The target was an NADPH-dependent FMN reductase-like domain-containing protein from bacteria.

Target sequence: MKILILNASPRRHGTISQAVERFADGANYSHLGDFSDDTQVEIVNVNDLKFSPCRGCMQCRKCGHCCLPEDDAHRVAEKIAACDVLVVAAPVYWGNMPGTLKTLFDRMVYALMSESRLGIPKPLHKGKDAYIITSCTTPFPFNFFCRQTSGLVAALKEILGTSGFKIRGKVVIPGTKAKKGLPAYAGKCAYRLGFSLSI

Starting nanobody, numbered sequentially along the chain: QLQLVESGGGLVQAGGSMRLSCAASGSDDDYARGWHRQAPGKQRELVAAIYDDVIKYDDSVKGRFTISRDNTKNTVYLQMNSLKVEDTAVYYCARLDVTPDSRLYWGQGTQVTVSS

Folding the sequences together gives this model.
């Protein structure tokens, strides 16, 4: 099983990145013995990628590949094609995903869906699962009804759903105004979701 | 100091049943627990694992083995039914701390022998 985690947090040691590590740790439990079913976890740090924005040329609709010079967006598209599970981890910026992550997805439309001659979308990733890790700045107890993530989740549901992924779970990290790390319950939730994949 | 104490192994006829137990000396709330086995000349393999309400089995034991836990005794069980000769191995319980510096703790193992 190949698990790809796209971490769009700019903070290497922030709570999103900590939750990504908790998810990866849970998924790696099955590697403690030599199983016939080797699970591989790859973490891609989106802010370390070098790629150009989509130019809207629409050439990929004809050739099935982005015509821009080869860059990290092409390489991530190949990793998504090879993965069995996609995890998208991102903070909420201005009610949505960070611009770098959206720009990456805009470059990869050809790798997520195709179109029929009539322009009808055909998903390329049916049968694959997806997970979302995000945060909300609202502290407890108001985080229970936090609407700050609704834009991010709606955007990802559109991208992943149209691509054929099924979203099986998400982790929403509540606001941490104090200089505390990942809340214990959020870390346990991330670990539990990763653990569910390992066997 | 954490200790894992296995019990319940021994000799059983093929088609029989056996229950293994693994008691931990400390709190069990935030730990993944597992049963592994090692047959002679083979590598140690995971048989079953449990964390919170999530349970996983190796395909070779699905429908025959059941992992469970008793939080009041900090004890994990492996109920083994419809035993086969191929199930003969030393069975180890394991506990994994779910912290960032995950540390794996092993029991000393208990022999299970399935005779034809």
């Amino acid at each position: 099983m190949k698990i790809l985690i796209l971490n769009a947090s700019p903070r290497r040691h922030g709570t999103i990145s900590q939750a990504v590590e908790r998810f990866a740790d849970g998924a790696n439990y099955s590697h403690l013995g030599d199983f016939s079913d080797d699970t591989q976890v790859e973490i891609v740090n989106v802010n370390d990628l070098k790629f150009s924005p989509c130019r809207g040329c629409m050439q990929c609709r004809k050739c099935g590949h982005c015509c821009l010079p080869e860059d990290d967006a092409h390489r991530v598209a190949e990793k998504i094609a090879a993965c069995d599970v996609l995890v998208v981890a991102a903070p909420v910026y201005w009610g949505n995903m960070p611009g770098t992550l959206k720009t990456l997805f805009d470059r990869m439309v050809y790798a997520l869906m195709s179109e029929s001659r009539l322009g009808i979308p055909k998903p390329l990733h049916k049968g694959k699962d997806a997970y979302i890790i995000t945060s909300c700045t609202t502290p407890f107890p108001f985080n229970f009804f936090c609407r700050q993530t609704s834009g991010l989740v709606a955007a990802l549901k559109e991208i992943l759903g149209t691509s054929g992924f099924k979203i099986r779970g998400k982790v929403v990290i509540p606001g941490t105004k104090a200089k505390k790390g990942l809340p214990a319950y959020a870390g346990k939730c991330a670990y539990r979701l990763g653990f569910s994949l390992s066997i | 100091q954490l200790q894992l104490v296995e019990s319940g192994g021994g000799l059983v006829q093929a088609g029989g049943s056996m229950r293994l137990s693994c008691a931990a000396s400390g709190s069990d709330d935030d730990y993944a627990r597992g049963w592994h086995r090692q047959a002679p000349g083979k590598q140690r393999e995971l048989v079953a694992a449990i964390y919170d309400d999530v349970i996983k089995y190796d395909d070779s034991v699905k429908g025959r083995f059941t992992i469970s836990r008793d939080n009041t005794k900090n004890t994990v069980y492996l109920q083994m039914n419809s035993l086969k000769v191929e199930d003969t191995a030393v069975y180890y319980c394991a506990r994994l701390d779910v912290t960032p510096d995950s540390r794996l703790y092993w029991g000393q193992g208990t022999q299970v022998t399935v005779s034809s």

No experiments stand behind these structures or binding outcomes; all are computed predictions.

## Mutant 1: position 57

With valine in place of Tyr57 in CDR2, the binder was predicted to associate with the target more readily than the starting design. The tyrosine had only grazed target Ile199, and valine made no lasting contact. Binder Leu46 also lost its packing against target Tyr29, and binder Lys56 its hydrogen bond to the backbone of target Ser196. These changes did not explain the gain. The mutant became the reference, the best design so far and the basis for further swaps.

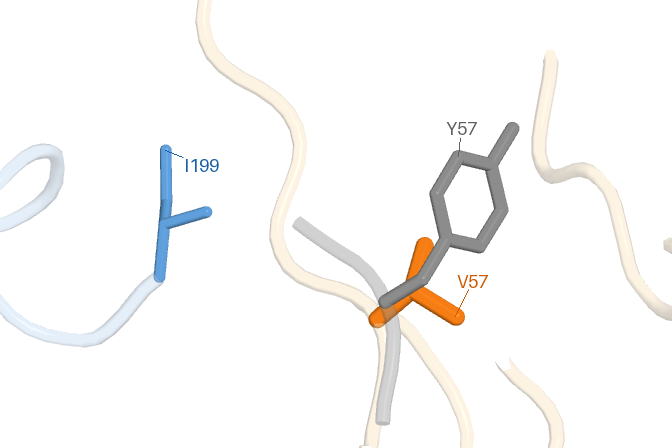
Valine (orange) in place of binder Tyr57 (gray), with target Ile199 (blue). These views use one predicted model apiece and draw its polar contacts as dashes; some don't hold up in repeat predictions, and the text doesn't count them.

## Mutant 2: positions 55 and 56

Introduced together into CDR2, threonine in place of Ile55 and alanine in place of Lys56 severely compromised predicted affinity. In the reference, Ile55 only brushed target Ile199, whereas Lys56 lay against target Phe195 and Ser198. The mutant could not be placed reliably on the target. Loss of the long lysine side chain was a plausible cause, but the two effects could not be separated. Neither swap was kept.

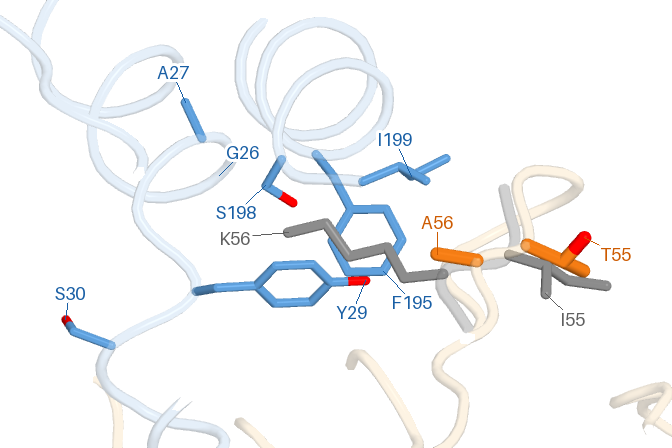
Threonine and alanine in place of binder Ile55 and Lys56, with target Phe195, Ser198 and Ile199.

## Mutant 3: position 56

Threonine in place of Lys56, on its own, was expected to leave the binder holding the target far less tightly. No dependable bound structure emerged. Short, branched threonine probably lacked the reach that had brought lysine to target Phe195 and Ser198. The reference was unchanged.

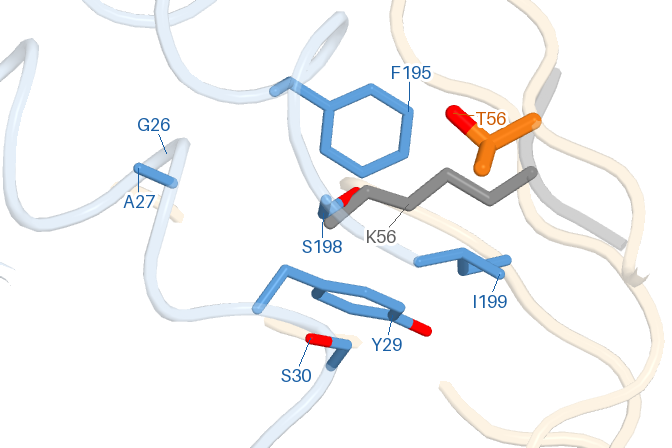
Threonine in place of binder Lys56, with target Tyr29, Phe195 and Ser198.

## Mutant 4: positions 34 and 51

With isoleucine in place of Gly34 in CDR1 and methionine in place of Tyr51 in CDR2, computed binding was about the same as for the reference. Isoleucine packed against target Leu32, where glycine had only skimmed target Tyr29. Methionine kept the tyrosine's contacts with target Tyr191, Arg192 and Phe195 and added Lys188. However, binder Asp30 lost its packing and salt bridge with that lysine. Gains and losses may have cancelled, and the pair was not carried forward.

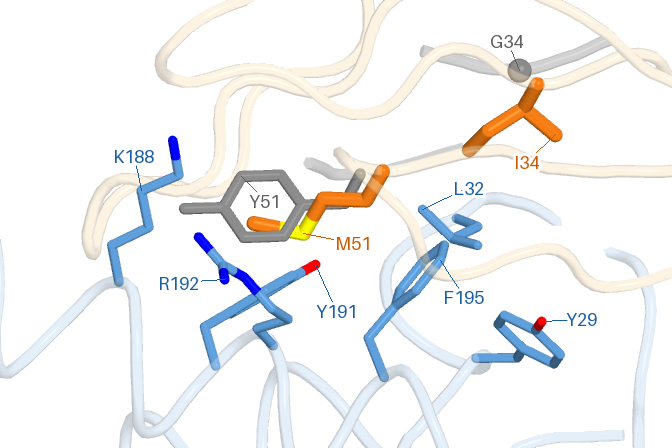
Isoleucine and methionine in place of binder Gly34 and Tyr51, with target Leu32, Lys188, Tyr191, Arg192 and Phe195.

## Mutant 5: position 49

Isoleucine in place of Ala49 in CDR2 was predicted to leave the nanobody less able to bind. The alanine methyl group had rested against target Tyr29 and Phe195, and the mutant's placement was uncertain. There was probably too little room beside the two rings for a larger, branched side chain. Alanine was retained.

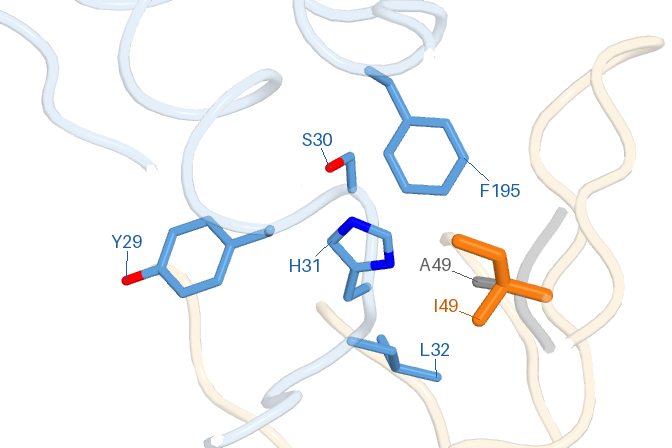
Isoleucine in place of binder Ala49, with target Tyr29 and Phe195.

## Mutant 6: position 56

Modelling suggested that tyrosine in place of Lys56 greatly loosened binding relative to the reference. It gave no trustworthy complex in which to follow the former contacts with target Phe195 and Ser198. Since a large ring had fared as poorly as threonine, the position seemed to need flexibility as well as length. The swap was discarded.

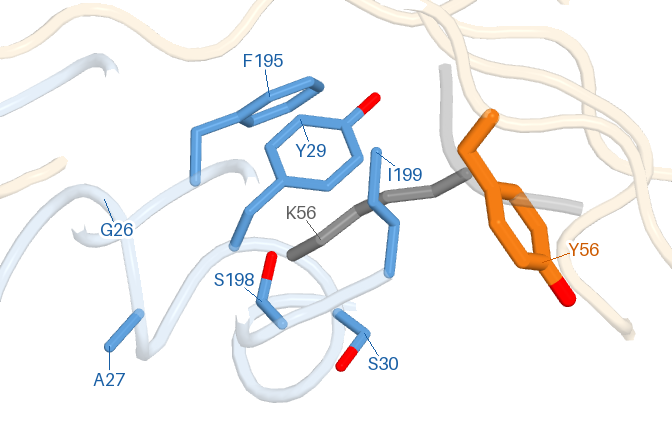
Tyrosine in place of binder Lys56, with target Tyr29, Phe195 and Ser198.

## Mutant 7: position 51

The mutant with glutamate in place of Tyr51 was predicted to associate far less readily than the reference. Tyrosine had covered target Tyr191, Arg192 and Phe195, and no convincing arrangement was found with glutamate. Methionine had been tolerated in mutant 4, so this largely aromatic patch appeared to favor nonpolar bulk over a negative charge, despite the nearby arginine. Tyrosine stayed.

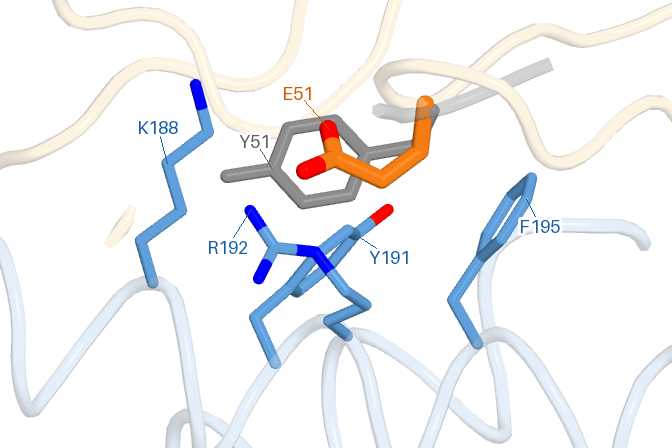
Glutamate in place of binder Tyr51, with target Tyr191, Arg192 and Phe195.

## Mutant 8: position 102

Introduced into CDR3, glutamine in place of Ser102 improved predicted affinity. Serine had made no persistent contact, whereas glutamine packed against target Asp25. Binder Leu46, in the framework, also regained contact with target Tyr29. The longer side chain probably spanned a gap to the target helix that serine could not. This mutant became the reference.

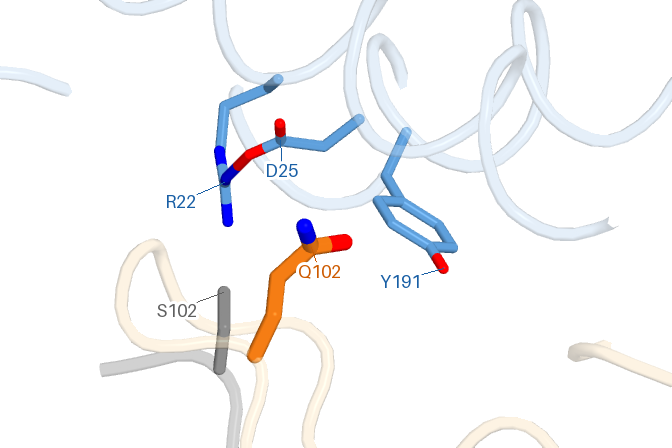
Glutamine in place of binder Ser102, with target Arg22, Asp25 and Tyr191.

## Mutant 9: position 102

Asparagine in place of Gln102 was expected to leave the binder attached less tightly. The shorter amide exchanged packing against target Asp25 for hydrogen bonds to target Arg22 and Asp25, while binder Pro100 lost contact with that arginine. Hydrogen bonds that compete with water often contribute little, and these may not have repaid the lost packing. Glutamine was kept.

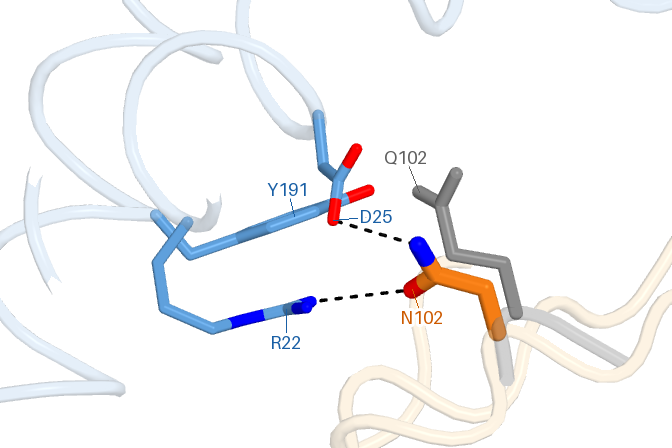
Asparagine in place of binder Gln102, with target Arg22, Asp25 and Tyr191.

## Mutant 10: positions 57 and 58

With methionine in place of Val57 and tyrosine in place of Asp58 in CDR2, modelled binding roughly matched the reference. Methionine, like valine, only grazed target Ile199, and neither residue at binder position 58 engaged the target consistently. The added bulk apparently lay too far toward the rim to matter. Neither swap was adopted.

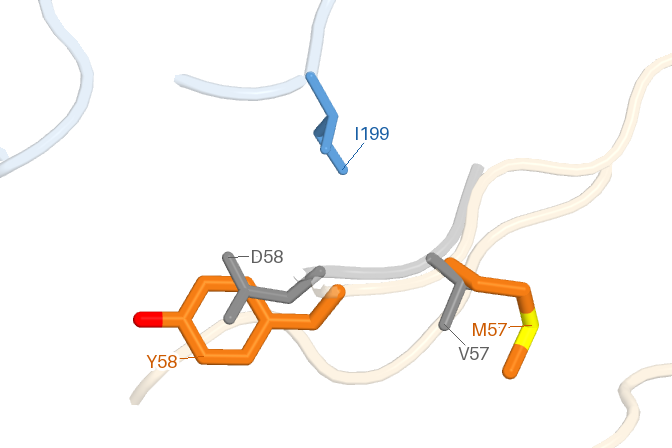
Methionine and tyrosine in place of binder Val57 and Asp58, with target Ile199.

## Mutant 11: position 32

Serine in place of Ala32 in CDR1 was predicted to reduce the nanobody's ability to bind. Serine preserved the packing against target Tyr29 and added a hydrogen bond to target Tyr191. Stripping water from a hydroxyl group among these rings may have cost more than the bond returned. The reference stood.

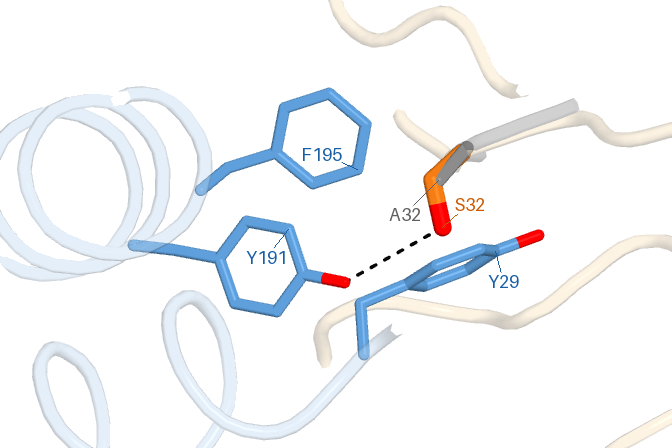
Serine in place of binder Ala32, with target Tyr29, Tyr191 and Phe195.

## Mutant 12: positions 33 and 56

The modelled complex suggested that aspartate in place of Arg33 in CDR1, together with glutamine in place of Lys56 in CDR2, tightened binding. Binder position 33 made only glancing contact with target Tyr29 before and after. In the current reference, Lys56 packed against target Phe195 and hydrogen-bonded to the backbone of target Phe195 and Leu197. Glutamine instead bonded to the backbone of target Ser196 and packed against that residue and Ile199.

Like lysine, and unlike the earlier replacements, glutamine offered a flexible chain with a polar tip, which probably suited this end of the target helix. The swaps also made the binder less positive, and neither was tested alone, so neither could take the credit. Both entered the new reference.

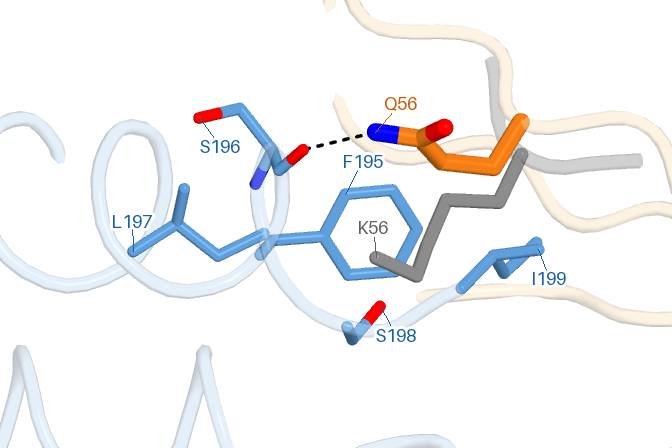
Glutamine in place of binder Lys56, with target Phe195, Ser196, Leu197 and Ile199.

## Mutant 13: position 32

The binder carrying lysine in place of Ala32 was computed to associate much less readily than the reference. Alanine had rested on target Tyr29; lysine instead reached target Leu32, Tyr191 and Phe195, hydrogen-bonding to Tyr191. Binder Ala49 and Leu96 also lost target Tyr29, and binder Leu46 shifted from target Ser30 to Asp34. Binder His36 gained packing with target Leu32, and binder Asp52 a salt bridge with target Lys188. The long, charged side chain probably disrupted the fit around target Tyr29 more than the new contacts could offset. The swap was rejected.

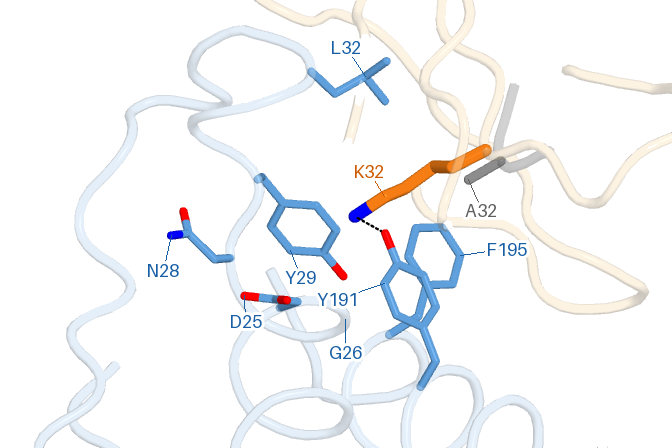
Lysine in place of binder Ala32, with target Tyr29, Leu32, Tyr191 and Phe195.

## Mutant 14: position 96

Introduced into CDR3, valine in place of Leu96 largely conserved predicted affinity. Both residues packed against target Tyr29 and Leu32, so the smaller hydrophobic group appeared sufficient. Binder Ala32 gained contact with target Tyr191, and the backbone of binder Leu46 formed a hydrogen bond to target Asp34, without evident benefit. Leucine remained in the reference.

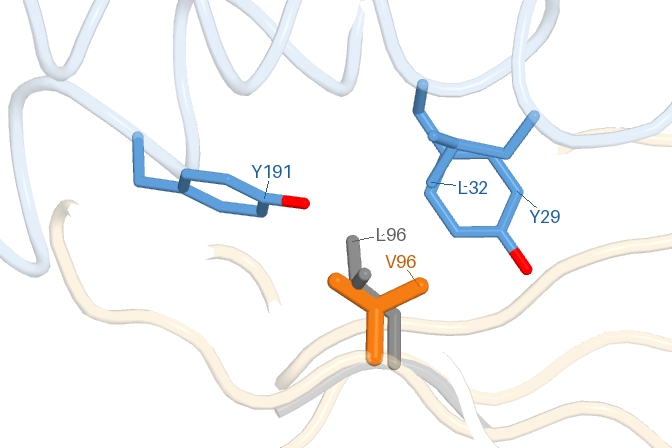
Valine in place of binder Leu96, with target Tyr29, Leu32 and Tyr191.

## Mutant 15: position 57

Tyrosine in place of Val57, restoring the starting residue, was expected to leave binding about as tight as before. Both side chains merely brushed target Ile199, although binder Asp52 gained a salt bridge with target Lys188. The advantage of valine in mutant 1 may therefore have depended on the surrounding sequence. Valine was retained.

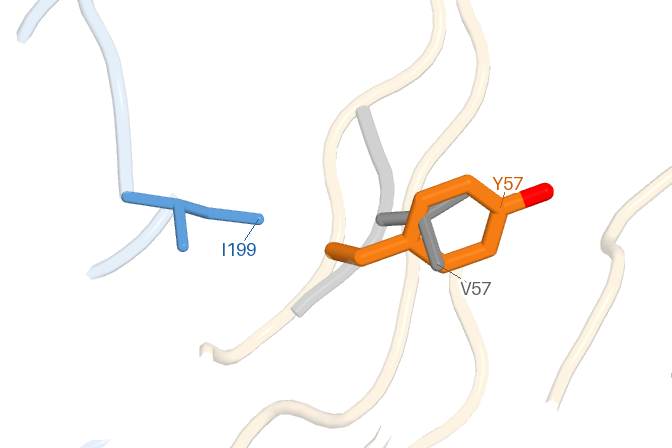
Tyrosine in place of binder Val57, with target Ile199.

## Final design and target preferences

Mutant 12 was the best design overall, with a confidently modelled interface and far better predicted binding than the start. It carried aspartate in place of Arg33, glutamine in place of Lys56, valine in place of Tyr57 and glutamine in place of Ser102.

Final sequence: QLQLVESGGGLVQAGGSMRLSCAASGSDDDYADGWHRQAPGKQRELVAAIYDDVIQVDDSVKGRFTISRDNTKNTVYLQMNSLKVEDTAVYYCARLDVTPDQRLYWGQGTQVTVSS

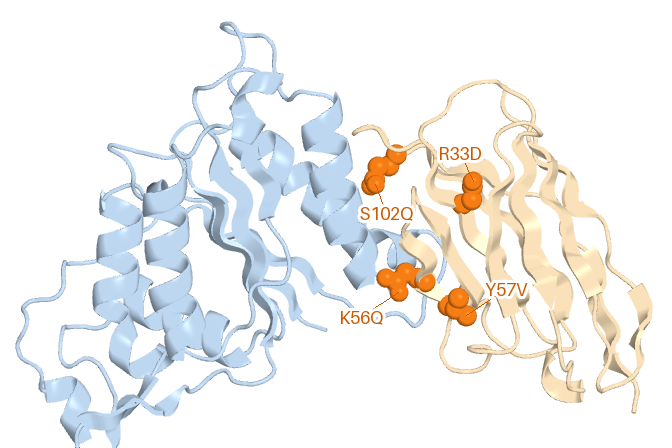
The final complex, with the target pale blue, the binder pale orange and side chains differing from the start as orange spheres.

The predictions favored a close, nonpolar fit around target Tyr29, Leu32, Tyr191 and Phe195. On the binder, this meant small alanines at 32 and 49, tyrosine or possibly methionine at 51, and leucine or valine at 96, supported by Leu46, Val54, Val98 and Leu104. Binder Asp52 and Asp53 formed salt bridges with target Arg192, although neither was varied. Around this core, flexible polar side chains of sufficient length were preferred: glutamine or lysine at 56 to meet the target backbone near Ser196, and glutamine at 102 to reach target Asp25. Binder positions 57 and 58 appeared more tolerant.

The predictions disfavored larger or polar residues at binder position 32, added bulk at 49, negative charge at 51, short or aromatic residues at 56, and shorter side chains at 102. Overall, they favored preserving packing, especially around target Tyr29, over adding hydrogen bonds.